Engineer: The site centres on a helical lysine that both chains of an antibody Fv reach toward. It belongs to small ribosomal subunit protein bS20 from the Terrabacteria group.

The target sequence is: MPINRSAIKRARTSKERQMRNAAVKSQVKTAVKKYEASLKEEDLTRATELLKEAGSALDKAAQKGVIHRSQADRRKSRLTRKLNAMSGKAESSEEGLA

The starting Fv is: VH: QVQLQESGPGLVKPSQTLSLTCSFSGFSKKHLRGRRGWIRQPSGKGLEWLAYINYDDVKDYNPSLKSRLTISKDTSKNQVSLKITSVTAADTAVYFCARGPFQLVTYWGQGTLVTVSS VL: DIQMTQSTSSLSASVGDRVTITCRASQRIDNDLAWYQQKPGKAVKLLIYYASDLDSGVPSRFSGSGSGTDYTLTISSLQQEDFATYFCQQAWTIRTTFGQGTKLEIK

How should I read the results?

Analyst: Nothing is measured in a lab: the structures are predicted, and each effect is judged from the computed interface. That lysine is Lys40. Binder residues carry VH or VL, the rest are the target's, and numbering runs sequentially along each chain. Each variant is compared with the parent sequence, meaning the best design so far.

Engineer: Does VH p.Arg33Trp/p.Arg99Lys favour or disfavour binding?

Analyst: It strongly disfavours predicted binding. VH Trp33 keeps the contact with Leu44 and adds Ser87, and VH Lys99 retains the salt bridge to Glu42. However, VH His31 leaves Glu42, and VH Asn54 loses its hydrogen bond to the Ala85 backbone. The bulky ring may displace neighbouring loops, but neither mutation is tested alone.

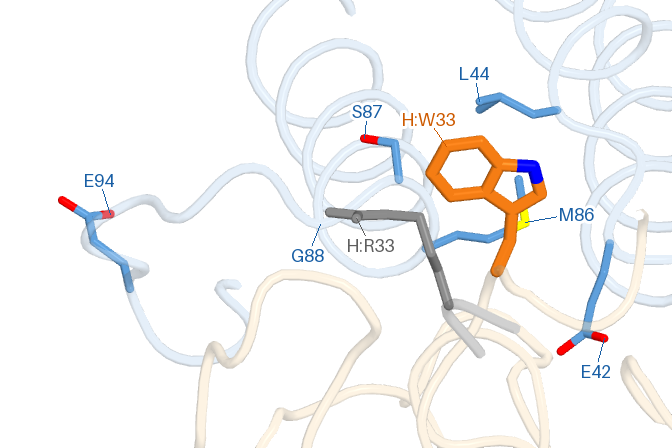
VH p.Arg33Trp near Leu44 and Ser87, with the old side chain gray, the new one orange and target residues blue. The close-ups each come from a single predicted structure, whose polar contacts are dashed; the discussion ignores those that don't recur across predictions.

Engineer: Would you expect VH p.Thr106Ser to destabilise the complex?

Analyst: Yes, the complex is predicted to be less stable. In CDR-H3, VH Thr106 rests against Lys40, which serine hardly reaches, and VL Asp55 also loses its packing there. Threonine's methyl group probably helps hold the lysine in place.

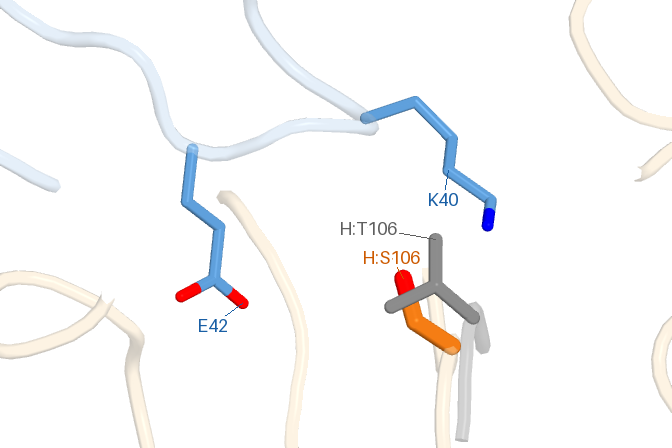
VH p.Thr106Ser beside Lys40 and Glu42.

Engineer: Would VH p.His31Gln/p.Asn54Asp help or hurt the interaction?

Analyst: It hurts, according to the prediction. VH Gln31 still touches Glu42 but lacks histidine's hydrogen bond to the Glu41 backbone, and VH Asp54 gives up the one to the Ala85 backbone. Aspartate cannot donate a hydrogen bond as asparagine does, though either loss could matter.

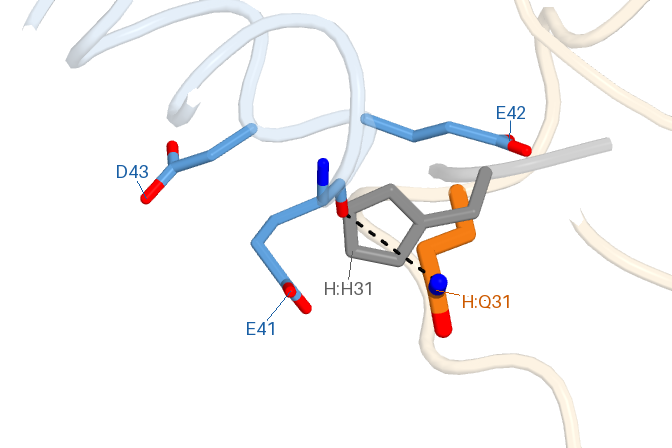
VH p.His31Gln beside Glu41, Glu42 and Asp43.

Engineer: Does VL p.Asp55Glu make the binder stickier?

Analyst: No, it is modelled as less sticky. This CDR-L2 position keeps its salt bridge to Lys40 but stops nestling against it, while VL Tyr49 loses Ala37 and VL Tyr50 loses Val32. The charge is unchanged, so the extra length probably spoils the fit.

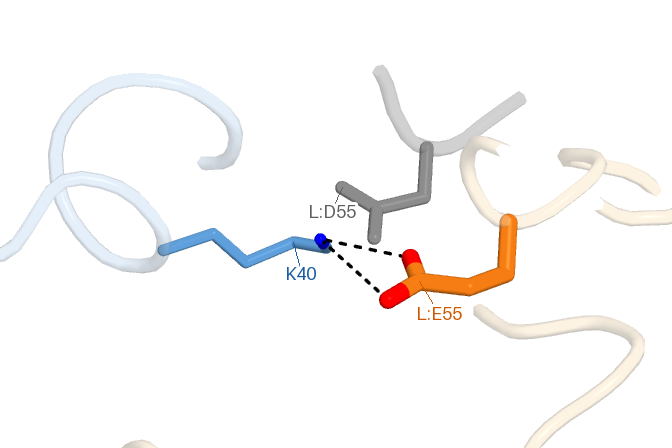
VL p.Asp55Glu beside Lys40.

Engineer: Where does VL p.Tyr49Gly land relative to the parent sequence?

Analyst: Below it in predicted binding. This framework tyrosine lies against Ala37 and Lys40, whereas glycine makes no lasting contact. The binder shifts, and VL Asp53 swaps its salt bridge from Lys33 to Lys40. The ring appears to brace the binder on this helix.

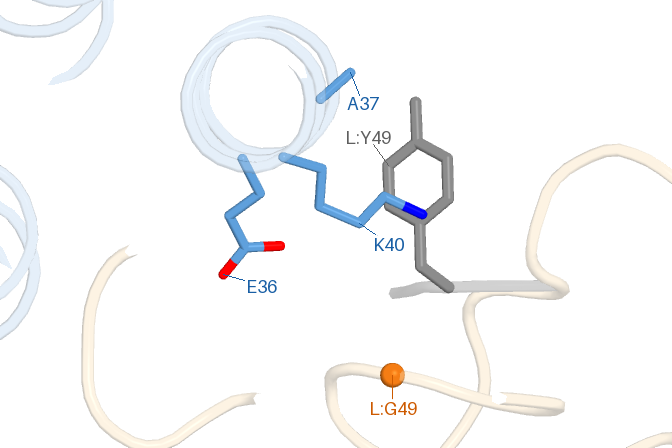
VL p.Tyr49Gly beside Glu36, Ala37 and Lys40.

Engineer: Does VL p.Ser52Asp/p.Asp53Asn improve binding?

Analyst: Yes, predicted binding improves, and this becomes the parent sequence. Previously, VL Ser52 hydrogen-bonds to Lys33 and VL Asp53 pairs with its charge. Now VL Asp52 forms salt bridges with Lys29 and Lys33, despite sitting near Glu36, while VL Asn53 leans on Lys33 and hydrogen-bonds to Glu36. Moving the negative charge along CDR-L2 plausibly suits the lysines better, although the mutations share the credit. The binder also repositions, giving up some VH contacts with Leu44 and Ala85.

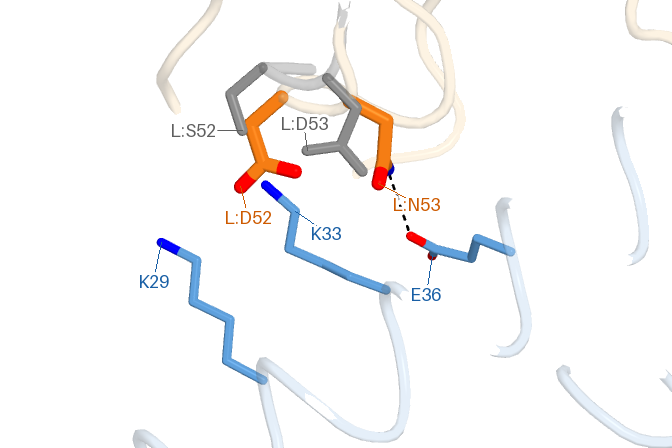
VL p.Ser52Asp/p.Asp53Asn beside Lys29, Lys33 and Glu36.

Engineer: Does VH p.Lys30His favour or disfavour binding?

Analyst: It does neither in the prediction, so the parent sequence stays. VH Lys30 in CDR-H1 only grazes Glu41, Glu42 and Asp43, and histidine has no consistent contact. There seems to be little to lose.

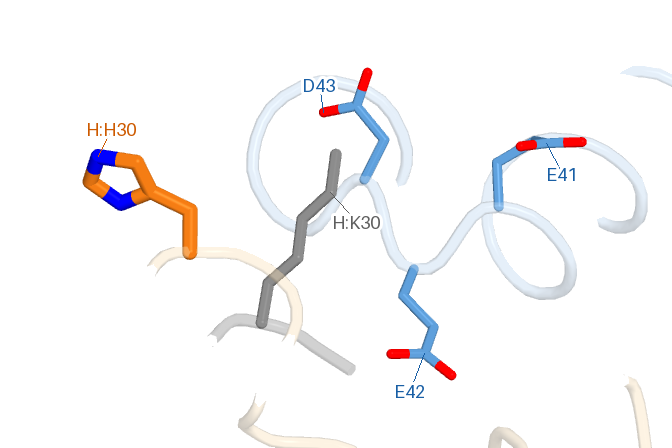
VH p.Lys30His near Glu41, Glu42 and Asp43.

Engineer: Would you expect VH p.Phe102Leu to destabilise the complex?

Analyst: No, the complex is predicted to be stabilised, and the mutation joins the parent sequence. Phenylalanine at this CDR-H3 position touches only Ala85, whereas leucine fits against Lys82, Ala85 and Met86. A branched side chain may follow this helical surface better than a flat ring. The gain comes even though VH His31 loses its bond to the Glu41 backbone and VH Leu104 leaves Lys40.

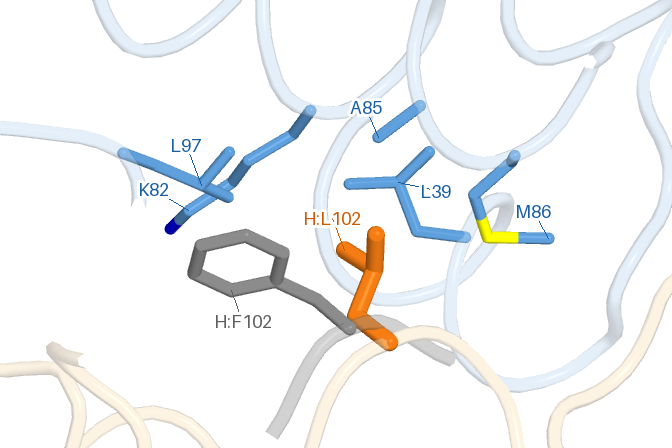
VH p.Phe102Leu beside Lys82, Ala85 and Met86.

Engineer: Would VL p.Tyr49Trp help or hurt?

Analyst: It is expected to hurt. Tryptophan keeps Ala37 and Lys40 and adds Glu36, but VL Asp52 loses a backbone hydrogen bond with Lys33, and VL Asp30 loses its salt bridge to Arg74. Since glycine also does worse, tyrosine's size seems to suit this space.

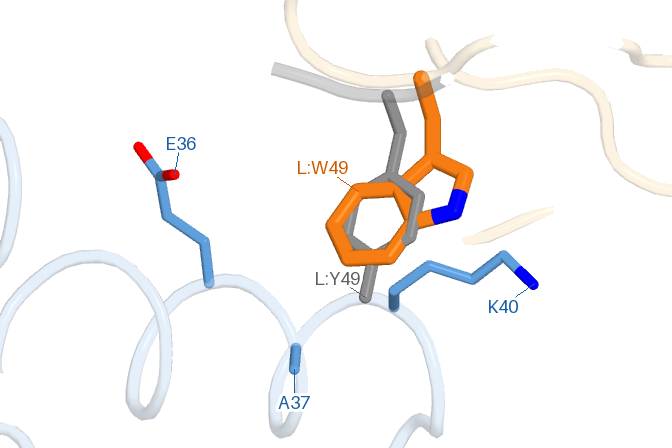
VL p.Tyr49Trp beside Glu36, Ala37 and Lys40.

Engineer: Does VH p.His31Gln alone make the binder stickier?

Analyst: No, it is modelled as about equally sticky and is not kept. Both side chains touch Glu42. That might implicate VH Asp54 in the earlier pair, but histidine's bond to Glu41 is already absent from this parent sequence, so the comparison is imperfect.

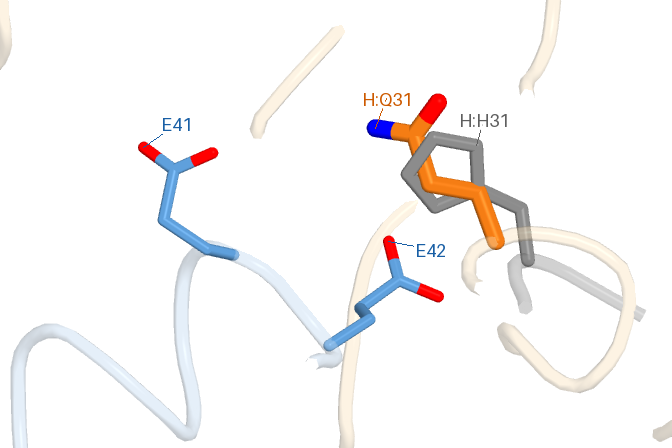
VH p.His31Gln beside Glu41 and Glu42.

Engineer: Where does VH p.Leu102Phe/VL p.Trp92Glu land relative to the parent sequence?

Analyst: Below it, by prediction. VH Phe102 keeps Ala85 but loses Lys82 and Met86. In CDR-L3, VL Glu92 makes a salt bridge to Arg78 in place of tryptophan's packing and backbone hydrogen bond. Undoing the leucine could explain the drop by itself, so glutamate's own effect is unclear.

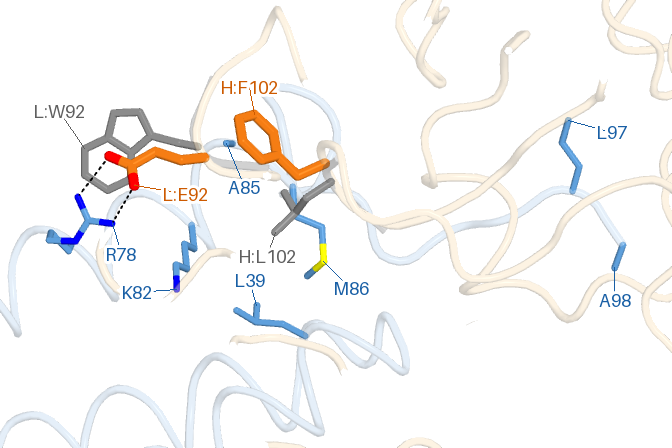
VH p.Leu102Phe/VL p.Trp92Glu with Arg78, Lys82, Ala85 and Met86.

Engineer: Does VL p.Ile94Leu improve binding?

Analyst: No, the computed effect is roughly neutral, and isoleucine stays. It skims Gly96 from CDR-L3, while leucine makes fuller contact. A glycine in the target's terminal loop probably offers too little surface to matter.

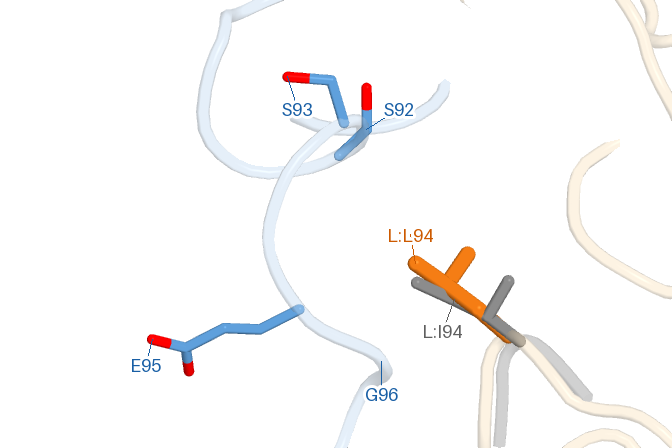
VL p.Ile94Leu near Glu95 and Gly96.

Engineer: Does VL p.Asp55Ser favour or disfavour binding?

Analyst: It disfavours binding in the prediction. The salt bridge to Lys40 becomes a hydrogen bond, and VL Asp30 switches from Arg74 to Arg78. Together with the glutamate variant, this suggests that the position needs both a negative charge and a short reach.

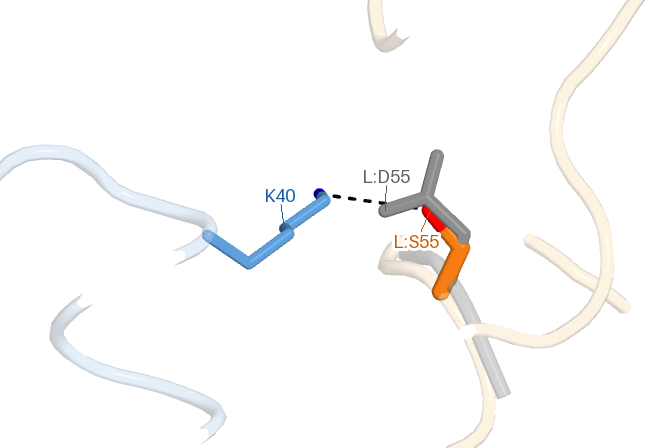
VL p.Asp55Ser beside Lys40.

Engineer: Would you expect VL p.Asp32Gln/p.Asp52Arg to destabilise the complex?

Analyst: Yes, the predicted loss is large. In CDR-L1, the salt bridges from VL Asp32 to Arg78 and Lys82 give way to a hydrogen bond with Lys82. VL Arg52 forfeits the bridges to Lys29 and Lys33 and only brushes the latter. Both mutations remove acids facing basic patches, a likely cause, but their shares cannot be separated.

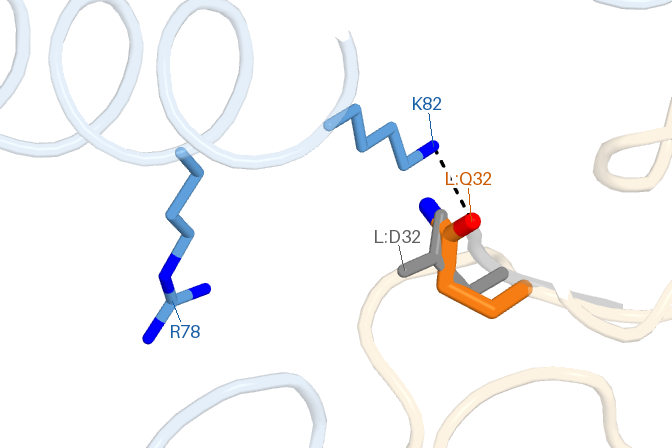
VL p.Asp32Gln beside Arg78 and Lys82.

Engineer: Would VL p.Asn53Arg help or hurt?

Analyst: It is predicted to hurt badly. Arginine stays against Lys33, adds a hydrogen bond to its backbone, and replaces the hydrogen bond to Glu36 with a salt bridge. Those contacts look favourable and do not explain the result. Farther away, VH Leu102 loses Ala85 and VL Asp30 loses Arg74, so the long side chain may disturb the wider fit.

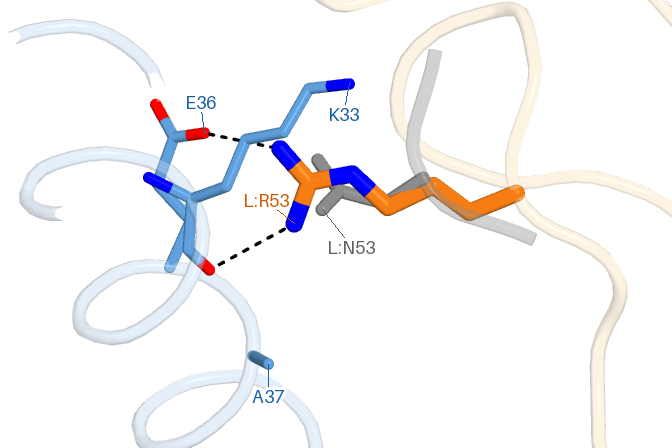
VL p.Asn53Arg beside Lys33, Glu36 and Ala37.

Engineer: Does VH p.Leu102Phe/p.Val105Pro make the binder stickier?

Analyst: No, it is expected to be less sticky. VH Phe102 again loses Lys82 and Met86. Neither valine nor proline at VH position 105 holds a target contact, but VH Pro101 comes away from Lys40 and Met86. The new proline might reshape CDR-H3, though losing leucine may be explanation enough.

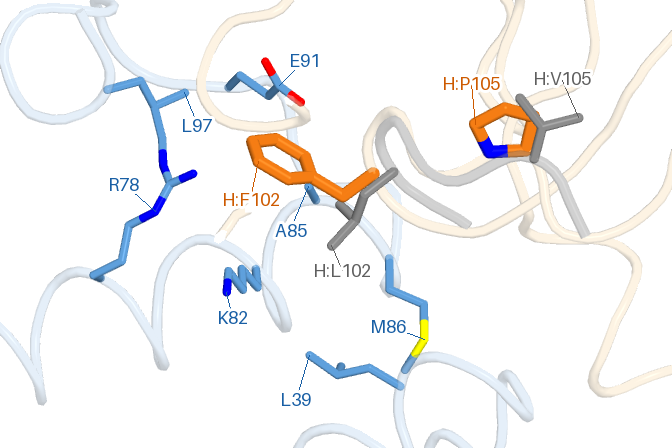
VH p.Leu102Phe/p.Val105Pro with Lys82, Ala85 and Met86.

Engineer: Where does VH p.Asp56Asn land relative to the parent sequence?

Analyst: On par in the prediction, so it is not carried forward. Either side chain at this CDR-H2 position scarcely reaches Gly88. VH Tyr55 gains a hydrogen bond to the Ser87 backbone while VL Asp30 loses its bridge to Arg74, with no clear net effect.

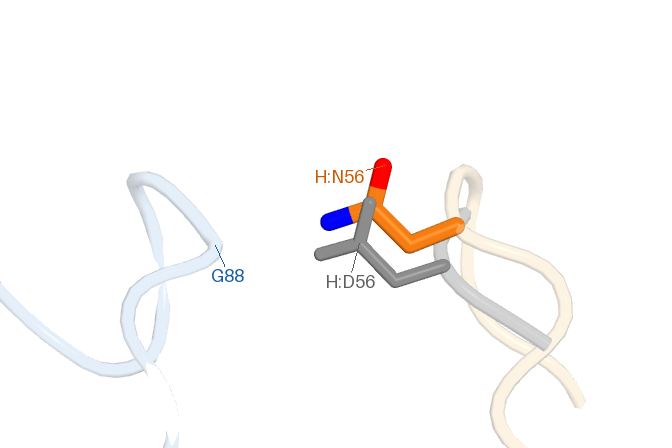
VH p.Asp56Asn near Gly88.

Engineer: Which design comes out best overall?

Analyst: The one combining VL p.Ser52Asp/p.Asp53Asn with VH p.Phe102Leu. Its predicted binding is far better than the starting design's, and its interface is modelled with confidence.

Its sequence is: VH: QVQLQESGPGLVKPSQTLSLTCSFSGFSKKHLRGRRGWIRQPSGKGLEWLAYINYDDVKDYNPSLKSRLTISKDTSKNQVSLKITSVTAADTAVYFCARGPLQLVTYWGQGTLVTVSS VL: DIQMTQSTSSLSASVGDRVTITCRASQRIDNDLAWYQQKPGKAVKLLIYYADNLDSGVPSRFSGSGSGTDYTLTISSLQQEDFATYFCQQAWTIRTTFGQGTKLEIK

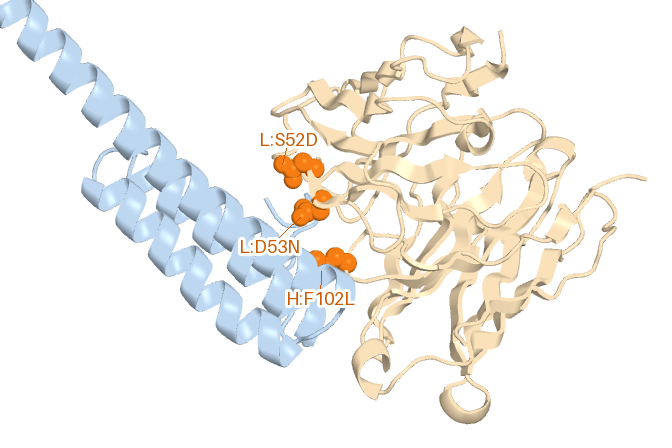
The whole final complex, with the target pale blue, the binder pale orange and side chains that differ from the start as orange spheres.

Engineer: What does this target want from a binder?

Analyst: The predictions favour short acidic side chains facing its basic helices: VL Asp52 at Lys29 and Lys33, VL Asp55 at Lys40, and VL Asp32 at Arg78 and Lys82. Of these, only VL Asp55 is tested alone. Beside Glu36, they prefer neutral VL Asn53 to arginine.

They also favour closely sized packing, with VL Tyr49 and VH Thr106 around Lys40, and branched, hydrophobic VH Leu102 against Lys82, Ala85 and Met86. The single mutations at VH positions 30, 31 and 56 and VL position 94 make little difference.

The predictions argue against removing those acids, lengthening VL Asp55, trimming the side chains around Lys40, or adding bulk at VL positions 49 and 53 or VH position 102. A larger residue can gain local contacts and still lower predicted binding.